# A minibinder against a Mytilus proteasome assembly chaperone

The target is a proteasome assembly chaperone 4-like protein from Mytilus, possibly just one domain of it. Its site is a largely hydrophobic surface of β-strands bordered by loops, addressed here by a helical binder of 88 residues.

Target sequence: MATNDHEKEKSIGFQVHTFSEKLMDTQVFFQTILFDHGFFLWIGTSPAALGDLSLAMKTKYSQEPSTSTLFGTSDSPTTALAQRLAKKTSKQVFVGGNMNYNQLMLPLIEKRIGEEMKSHPGIYMQ

Starting binder: ELEDFLELFEELDDDDDDDDSQYYNFARVIGMLEPFEKLYEAYKNKESDEAIESEIEKMKDVLRKYISDDDKVDRIVDNLLKVYKKYL

Modelled complex:
């Protein structure tokens, strides 16, 4: 009688990674939720809200990842950011949040994300 | 501060009776992402047309919780399927 009445593996839960930084005069919060085929990156400020949401993933036939805007406008900075992250990580990437992007803030946000990926390559790469 | 960030999300979950549903909620985010994972897996594994259609309907049901315009839900799903069909 060979019964596997207990799974012997550790519990499979969502892995969540958070970080924050004051960029210009704004405290910006970042939250990554890992799942099997990629990650969701939320970028925002208090009070928290889901905000925009975009998807990007790499293709076999193009150097640029394909994108889809799920909530918000097609010109949303979350779509371009998702595309850049999908290109760097080769993963399915969702980017969302209530961050109010502008020309000065977006480069600072991308720099901070780049620093995080360099510090935790096992999470974001491969 | 990170602890302040986490406390904010926990308090918003407790205050979920408010009709101002603009606040971020972990369970809602996970609930939104799960159908995308399931549909991705169905295409990657080349599951039957019936299984894929079932996952599409589940995804539409989830999106309708956030989007009242059915035509917009259909368009979002159609755009997603164009991406998945290309890569998988």
């Amino acid at each position: 009688m060979a019964t596997n009445d207990h799974e012997k593996e550790k519990s499979i839960g969502f892995q969540v990674h958070t970080f924050s930084e004051k960029l210009m005069d704004t405290q910006v919060f970042f939250q990554t939720i890992l799942f099997d085929h990629g990650f969701f990156l939320w970028i925002g400020t208090s009070p928290a809200a889901l905000g925009d949401l975009s998807l990007a993933m790499k293709t076999k036939y193009s150097q640029e990842p394909s994108t889809s805007t799920l909530f918000g406008t097609s010109d949303s900075p979350t779509t371009a950011l998702a595309q850049r992250l999908a290109k760097k990580t080769s993963k399915q990437v969702f980017v969302g949040g209530n961050m109010n992007y502008n020309q000065l803030m977006l480069p600072l946000i991308e720099k901070r994300i780049g620093e995080e990926m360099k510090s935790h390559p096992g999470i974001y790469m491969q | 501060e990170l602890e302040d960030f986490l406390e904010l999300f926990e308090e918003l979950d407790d205050d979920d009776d408010d009709d101002d549903s603009q606040y971020y909620n972990f369970a809602r985010v996970i609930g939104m992402l799960e159908p995308f994972e399931k549909l991705y897996e169905a295409y990657k594994n080349k599951e039957s047309d019936e299984a894929i259609e079932s996952e599409i309907e589940k995804m539409k049901d989830v999106l309708r919780k956030y989007i009242s315009d059915d035509d917009k839900v259909d368009r979002i799903v159609d755009n997603l399927l164009k991406v998945y069909k290309k890569y998988l």

All structures and binding outcomes are computed rather than measured. Each step makes substitutions in the best design so far and is compared with it.

## The strand surface and its edges

Step 1 is Ile76→Ser, and the variant probably binds about as strongly. In helix 4, isoleucine rests against the target's Leu70. Serine keeps that contact and adds a hydrogen bond to Leu70's backbone, but the binder shifts and its Phe5 loses packing. These changes may offset each other, and Ile76 stays.

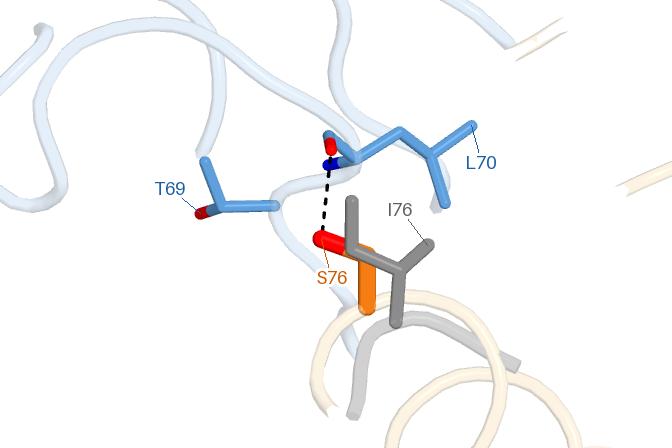
Ile76→Ser beside target Thr69 and Leu70, with the old side chain gray, the new one orange and target residues blue. In every panel, a dashed line is a polar contact in that particular model; a bond that most other predictions lack is treated as absent in the text.

Step 2 pairs Leu2→Val with Met32→Leu and seems not to matter for predicted binding. Position 2, in helix 1, only grazes the target either way. In helix 2, position 32 trades target Leu50 and Phe71 for Leu53, one hydrophobic contact patch for another. Neither substitution is kept.

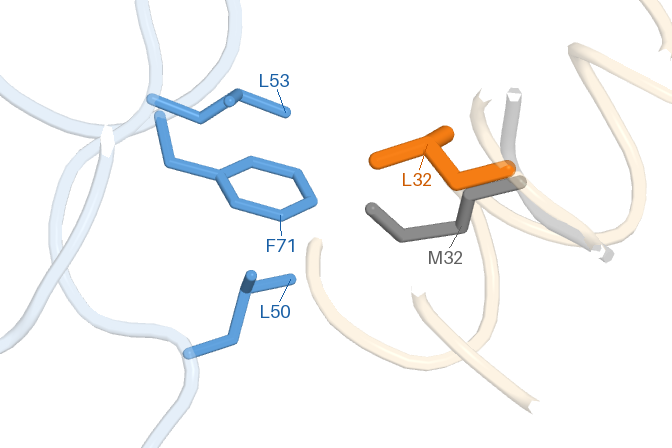
Met32→Leu with target Leu50, Leu53 and Phe71.

In step 3, Leu63→Phe leaves the modelled association on par with the best design so far. Neither side chain makes lasting target contact from helix 3. Elsewhere, binder Phe26 gains target Trp42, while binder Tyr24 loses contacts, including its hydrogen bond to target Gln31. Leucine stays.

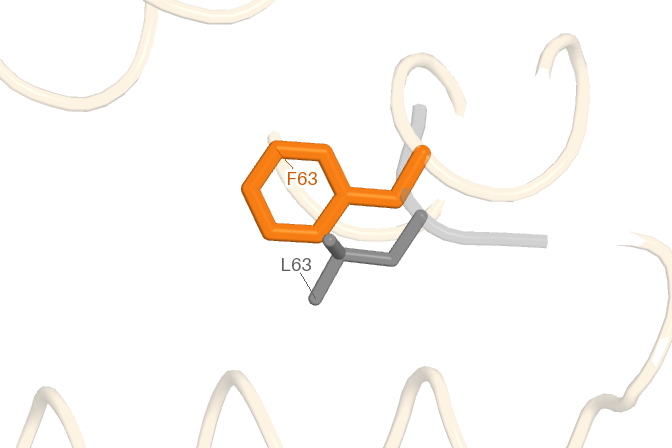
Leu63→Phe, with the old binder laid onto the new pose and no target residue close enough to draw.

Step 4, Gln22→Leu, brings a predicted loss of affinity and is dropped. This loop glutamine only brushes target Ala48, Ala49 and Leu50, and the variant cannot be placed reliably. Such light contact explains little, though the loop may prefer a polar side chain here.

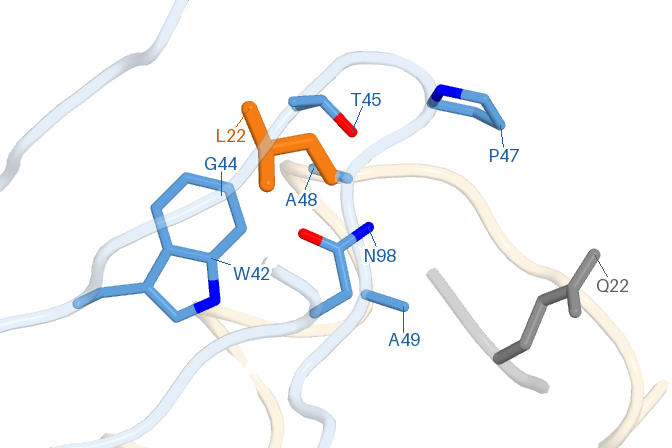
Gln22→Leu laid onto the earlier pose, near target Trp42, Pro47, Ala48 and Ala49.

Under step 5, Tyr40→Glu, interaction is expected to be disfavored. From helix 2, tyrosine lies against target His37, Met57 and Gln92, while the glutamate variant has no dependable placement. A flexible carboxylate is plausibly a poor replacement for that broad ring. Tyr40 stays.

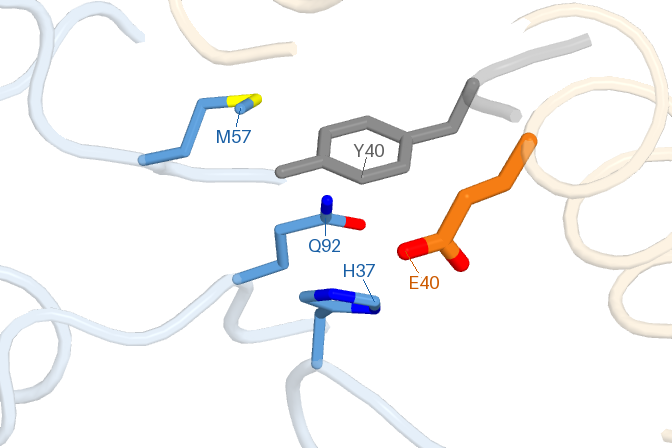
Tyr40→Glu with target His37, Met57 and Gln92.

Step 6, Phe5→Met, probably leaves binding strength unchanged. In helix 1, phenylalanine covers target Thr18, Phe29, Gln31 and Trp42. Methionine reaches Val16 and Thr18 in a shifted pose, and binder Tyr24 loses its hydrogen bond to target Gln31. This edge seems tolerant of rearrangement, but Phe5 remains.

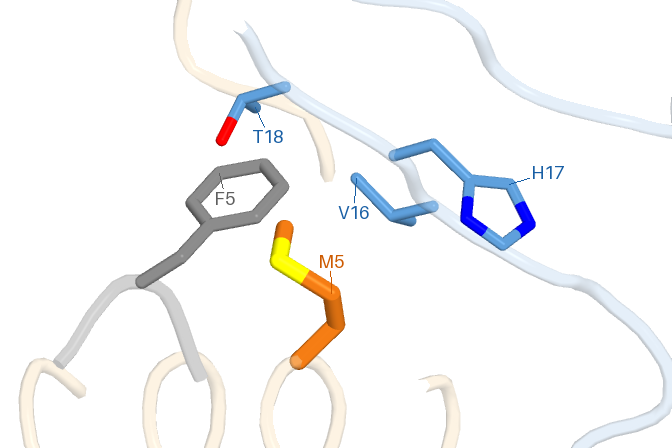
Phe5→Met near target Val16, His17 and Thr18, with the old binder laid onto the new pose.

Step 7, Ile30→Leu, seems to make no difference to computed binding. Isoleucine in helix 2 meets target Phe14. The variant's placement is uncertain, so we cannot say whether leucine does the same, and it is not adopted.

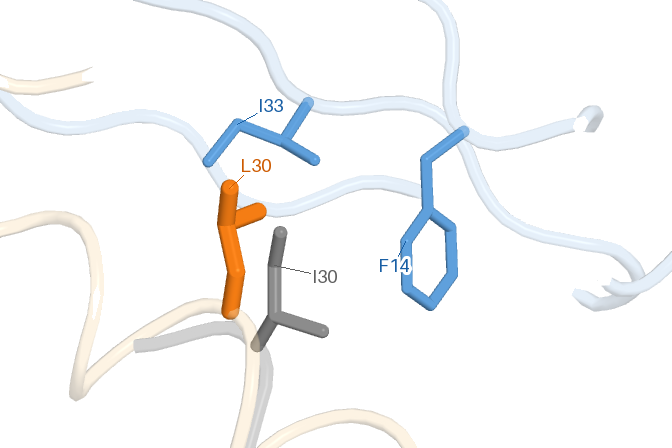
Ile30→Leu with target Phe14 and Ile33.

## Helix 4 and the loop before helix 2

With Lys86→Glu in step 8, the predicted association matches the best design so far. Lysine in helix 4 just skims target Tyr61, and glutamate makes no lasting contact. Charge seems to matter little here, and some helix 1 packing is lost without evident cost. Lys86 remains.

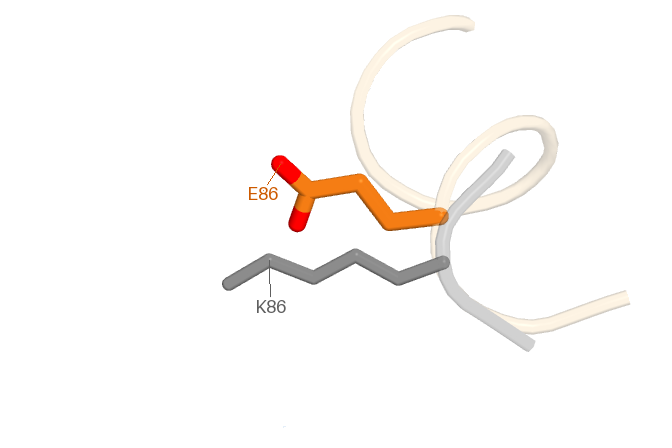
Lys86→Glu, with no target residue close enough to draw.

Step 9, Tyr87→Asn, shows a predicted gain in affinity and is carried forward. At the end of helix 4, tyrosine spreads over target Met57, Lys58, Thr59 and Ser66, hydrogen-bonding to Ser66. Asparagine keeps that bond, adds another to Thr59, and still contacts Met57. A compact amide, able to donate and accept hydrogen bonds, may suit this polar rim better. Binder Leu33 also gains target Phe14.

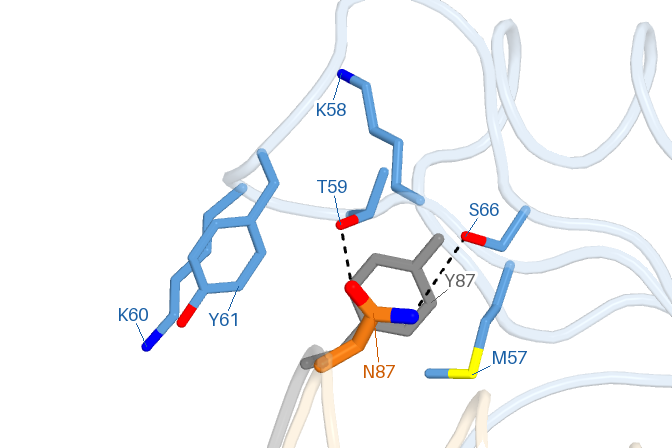
Tyr87→Asn with target Met57, Lys58, Thr59, Lys60, Tyr61 and Ser66.

Under step 10, Tyr23→Val, the modelled interaction is disfavored, so tyrosine stays. This loop residue sits only lightly against target Ala48, Ala49 and Leu50, and the variant finds no reliable placement. The contacts do not explain the loss.

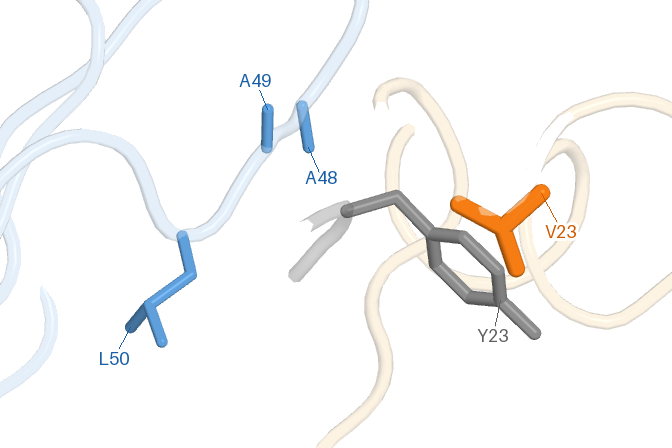
Tyr23→Val laid onto the earlier pose, beside target Ala48, Ala49 and Leu50.

Step 11 combines Gln22→Asn and Tyr23→Ala, and the variant probably binds as strongly. Gln22's backbone now hydrogen-bonds to that of target Leu50, whereas asparagine merely brushes Ala49. Alanine makes the same light contacts as tyrosine. The ring thus appears dispensable, at least alongside Asn22, so valine's problem may be its β-branching, which restricts loop geometry. The pair is not kept.

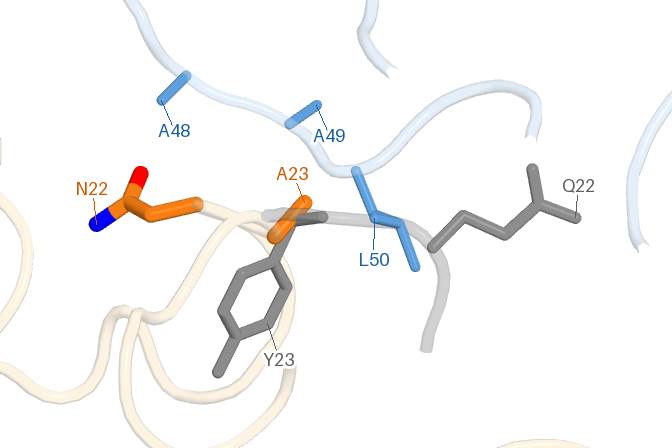
Tyr23→Ala and Gln22→Asn with target Ala48, Ala49 and Leu50.

## Helix 2 and its neighbors

Step 12, Leu33→Ile with Tyr40→His, seems to hurt predicted binding and is discarded. Binder Leu33 nestles among target Phe14, Ile33, Phe35, Phe40 and Phe94, while Tyr40 covers target His37, Met57 and Gln92. The variant's placement is unresolved. Altered branching at 33 or the smaller ring at 40 could be responsible.

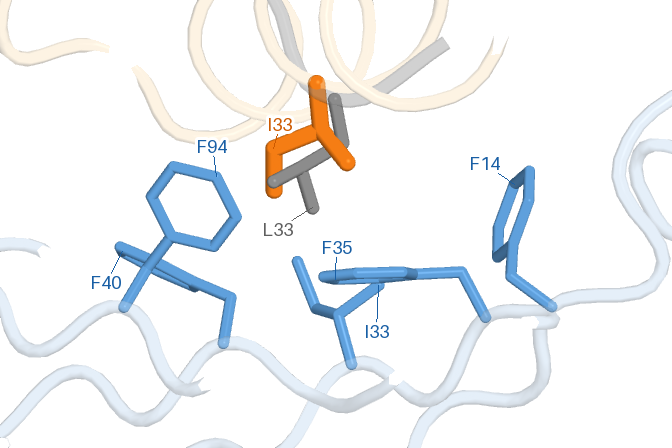
Leu33→Ile with target Phe14, Ile33, Phe35, Phe40 and Phe94.

For Phe36→Tyr in step 13, the computed association is disfavored. Phenylalanine contacts target Leu70 and Phe94, and the variant cannot be positioned with confidence. The added hydroxyl may be crowded, or buried without a hydrogen-bond partner. Phe36 stays.

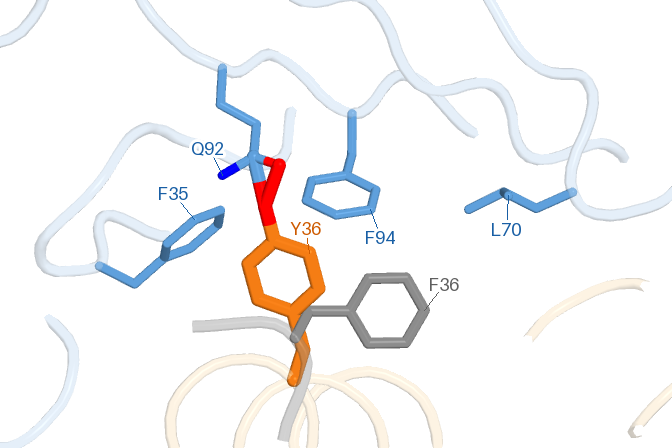
Phe36→Tyr with target Phe35, Leu70, Gln92 and Phe94.

Step 14, Tyr40→Ser with Val83→Tyr, shows a large predicted loss of affinity and is dropped. Both original residues touch target Met57, and Val83 in helix 4 also meets target Ser66. No trustworthy pose emerges. Serine may leave a gap while the new tyrosine crowds its neighbors, but their effects cannot be separated.

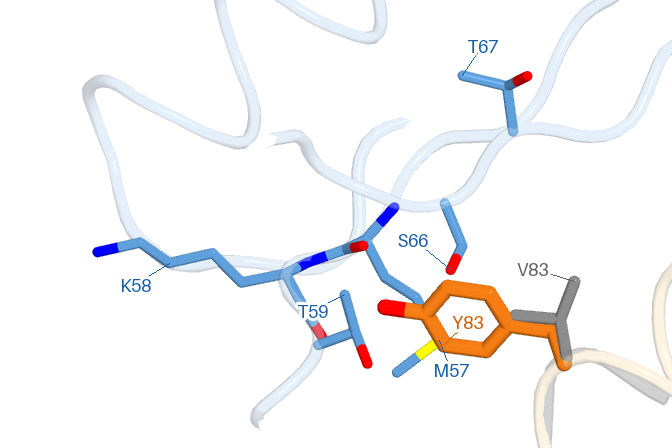
Val83→Tyr laid onto the earlier pose, near target Met57, Lys58, Thr59, Ser66 and Thr67.

Under step 15, Asp16→Tyr with Phe26→Pro, interaction is predicted to be favored, and both are carried forward. Loop position 16 has no lasting target contact either way. Phe26 lies on target Val16, Gln31 and Ile33, while proline only grazes the latter two. Binder Tyr24 gains packing on target Gln31, and binder Glu34 on target Phe14, but binder Phe5 and Leu33 lose contacts. This does not clearly explain the gain. Proline may steady the start of helix 2, or removing an aspartate may ease repulsion in the acidic loop.

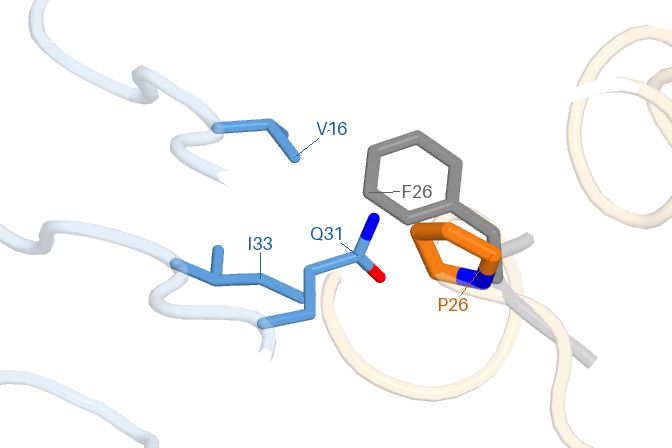
Phe26→Pro with target Val16, Gln31 and Ile33.

Step 16, Glu37→Leu, probably binds far more strongly and is kept. Glutamate contacts target Phe35 and His37 and hydrogen-bonds to the backbone of Asp36 and His37, but its charge sits close to Asp36's like charge. Leucine instead settles against target Phe14, Phe35 and Phe94. Relieving repulsion and burying a nonpolar side chain among these rings likely outweigh the lost bonds. Elsewhere, binder Met32 and Leu63 gain target Leu50 and Phe71, respectively.

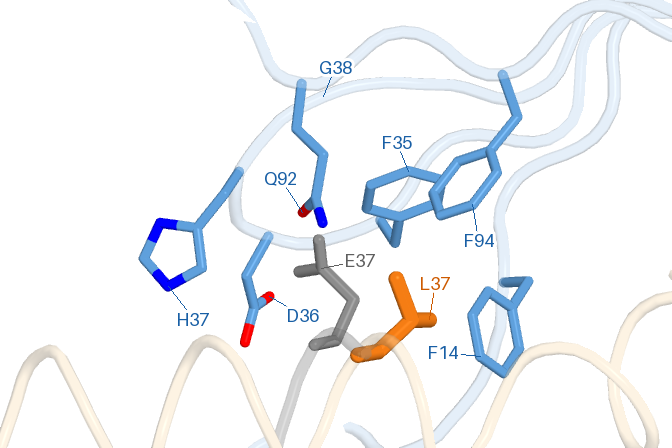
Glu37→Leu with target Phe14, Phe35, Asp36, His37 and Phe94.

Step 17, Val29→Ile with Tyr40→Glu, seems to hurt predicted binding greatly and is not kept. Isoleucine retains valine's contacts with target Ile33 and Phe40, but glutamate hardly reaches Tyr40's former partners. The binder shifts, losing hydrogen bonds from its Gln22 and Tyr24 to target Leu50 and Gln31. Glutamate is the likelier cause, given step 5, although isoleucine is never tested alone.

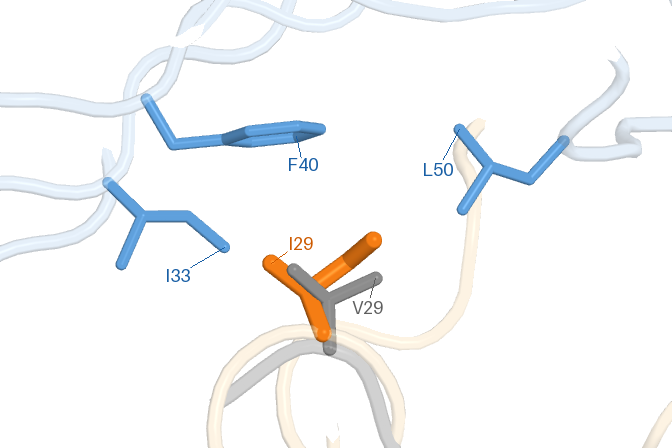
Val29→Ile with target Ile33, Phe40 and Leu50.

## The whole interface

The best design overall comes from step 16 and carries Asp16→Tyr, Phe26→Pro, Glu37→Leu and Tyr87→Asn. It is predicted to bind far better than the start, with a confidently modelled interface.

Final binder: ELEDFLELFEELDDDYDDDDSQYYNPARVIGMLEPFLKLYEAYKNKESDEAIESEIEKMKDVLRKYISDDDKVDRIVDNLLKVYKKNL

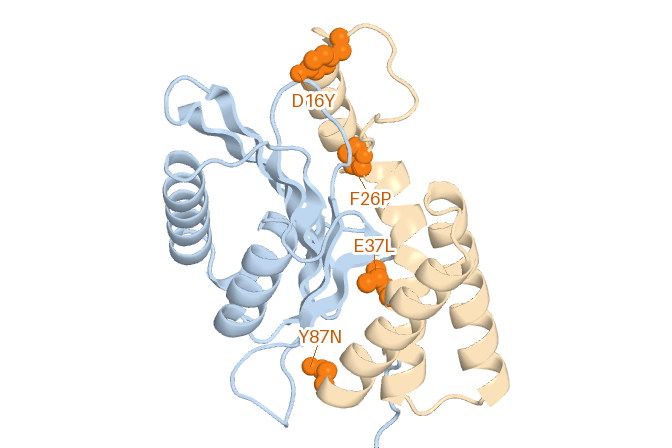
The final complex, with the target pale blue, the binder pale orange and side chains that differ from the start as orange spheres.

The predictions favor a nonpolar face on helix 2, with binder Val29, Leu33, Phe36 and Leu37 covering the target's phenylalanine-rich strands. Position 37 does better with leucine than with an acid beside target Asp36, and position 36 with a ring lacking a hydroxyl. Tyrosine suits position 40, since every variant replacing it is predicted to bind more weakly.

On one side, binder Tyr24 packs on target Phe40 and Trp42 and hydrogen-bonds to Gln31. On the other, binder Val83, Tyr84 and Asn87 surround target Met57, with Asn87 now bonding to the backbone of target Lys58. The predictions favor a small polar amide at 87 and keeping Tyr16 and Pro26 together. They argue against leucine at 22 and valine at 23 and, less certainly, against a bulky ring at 83.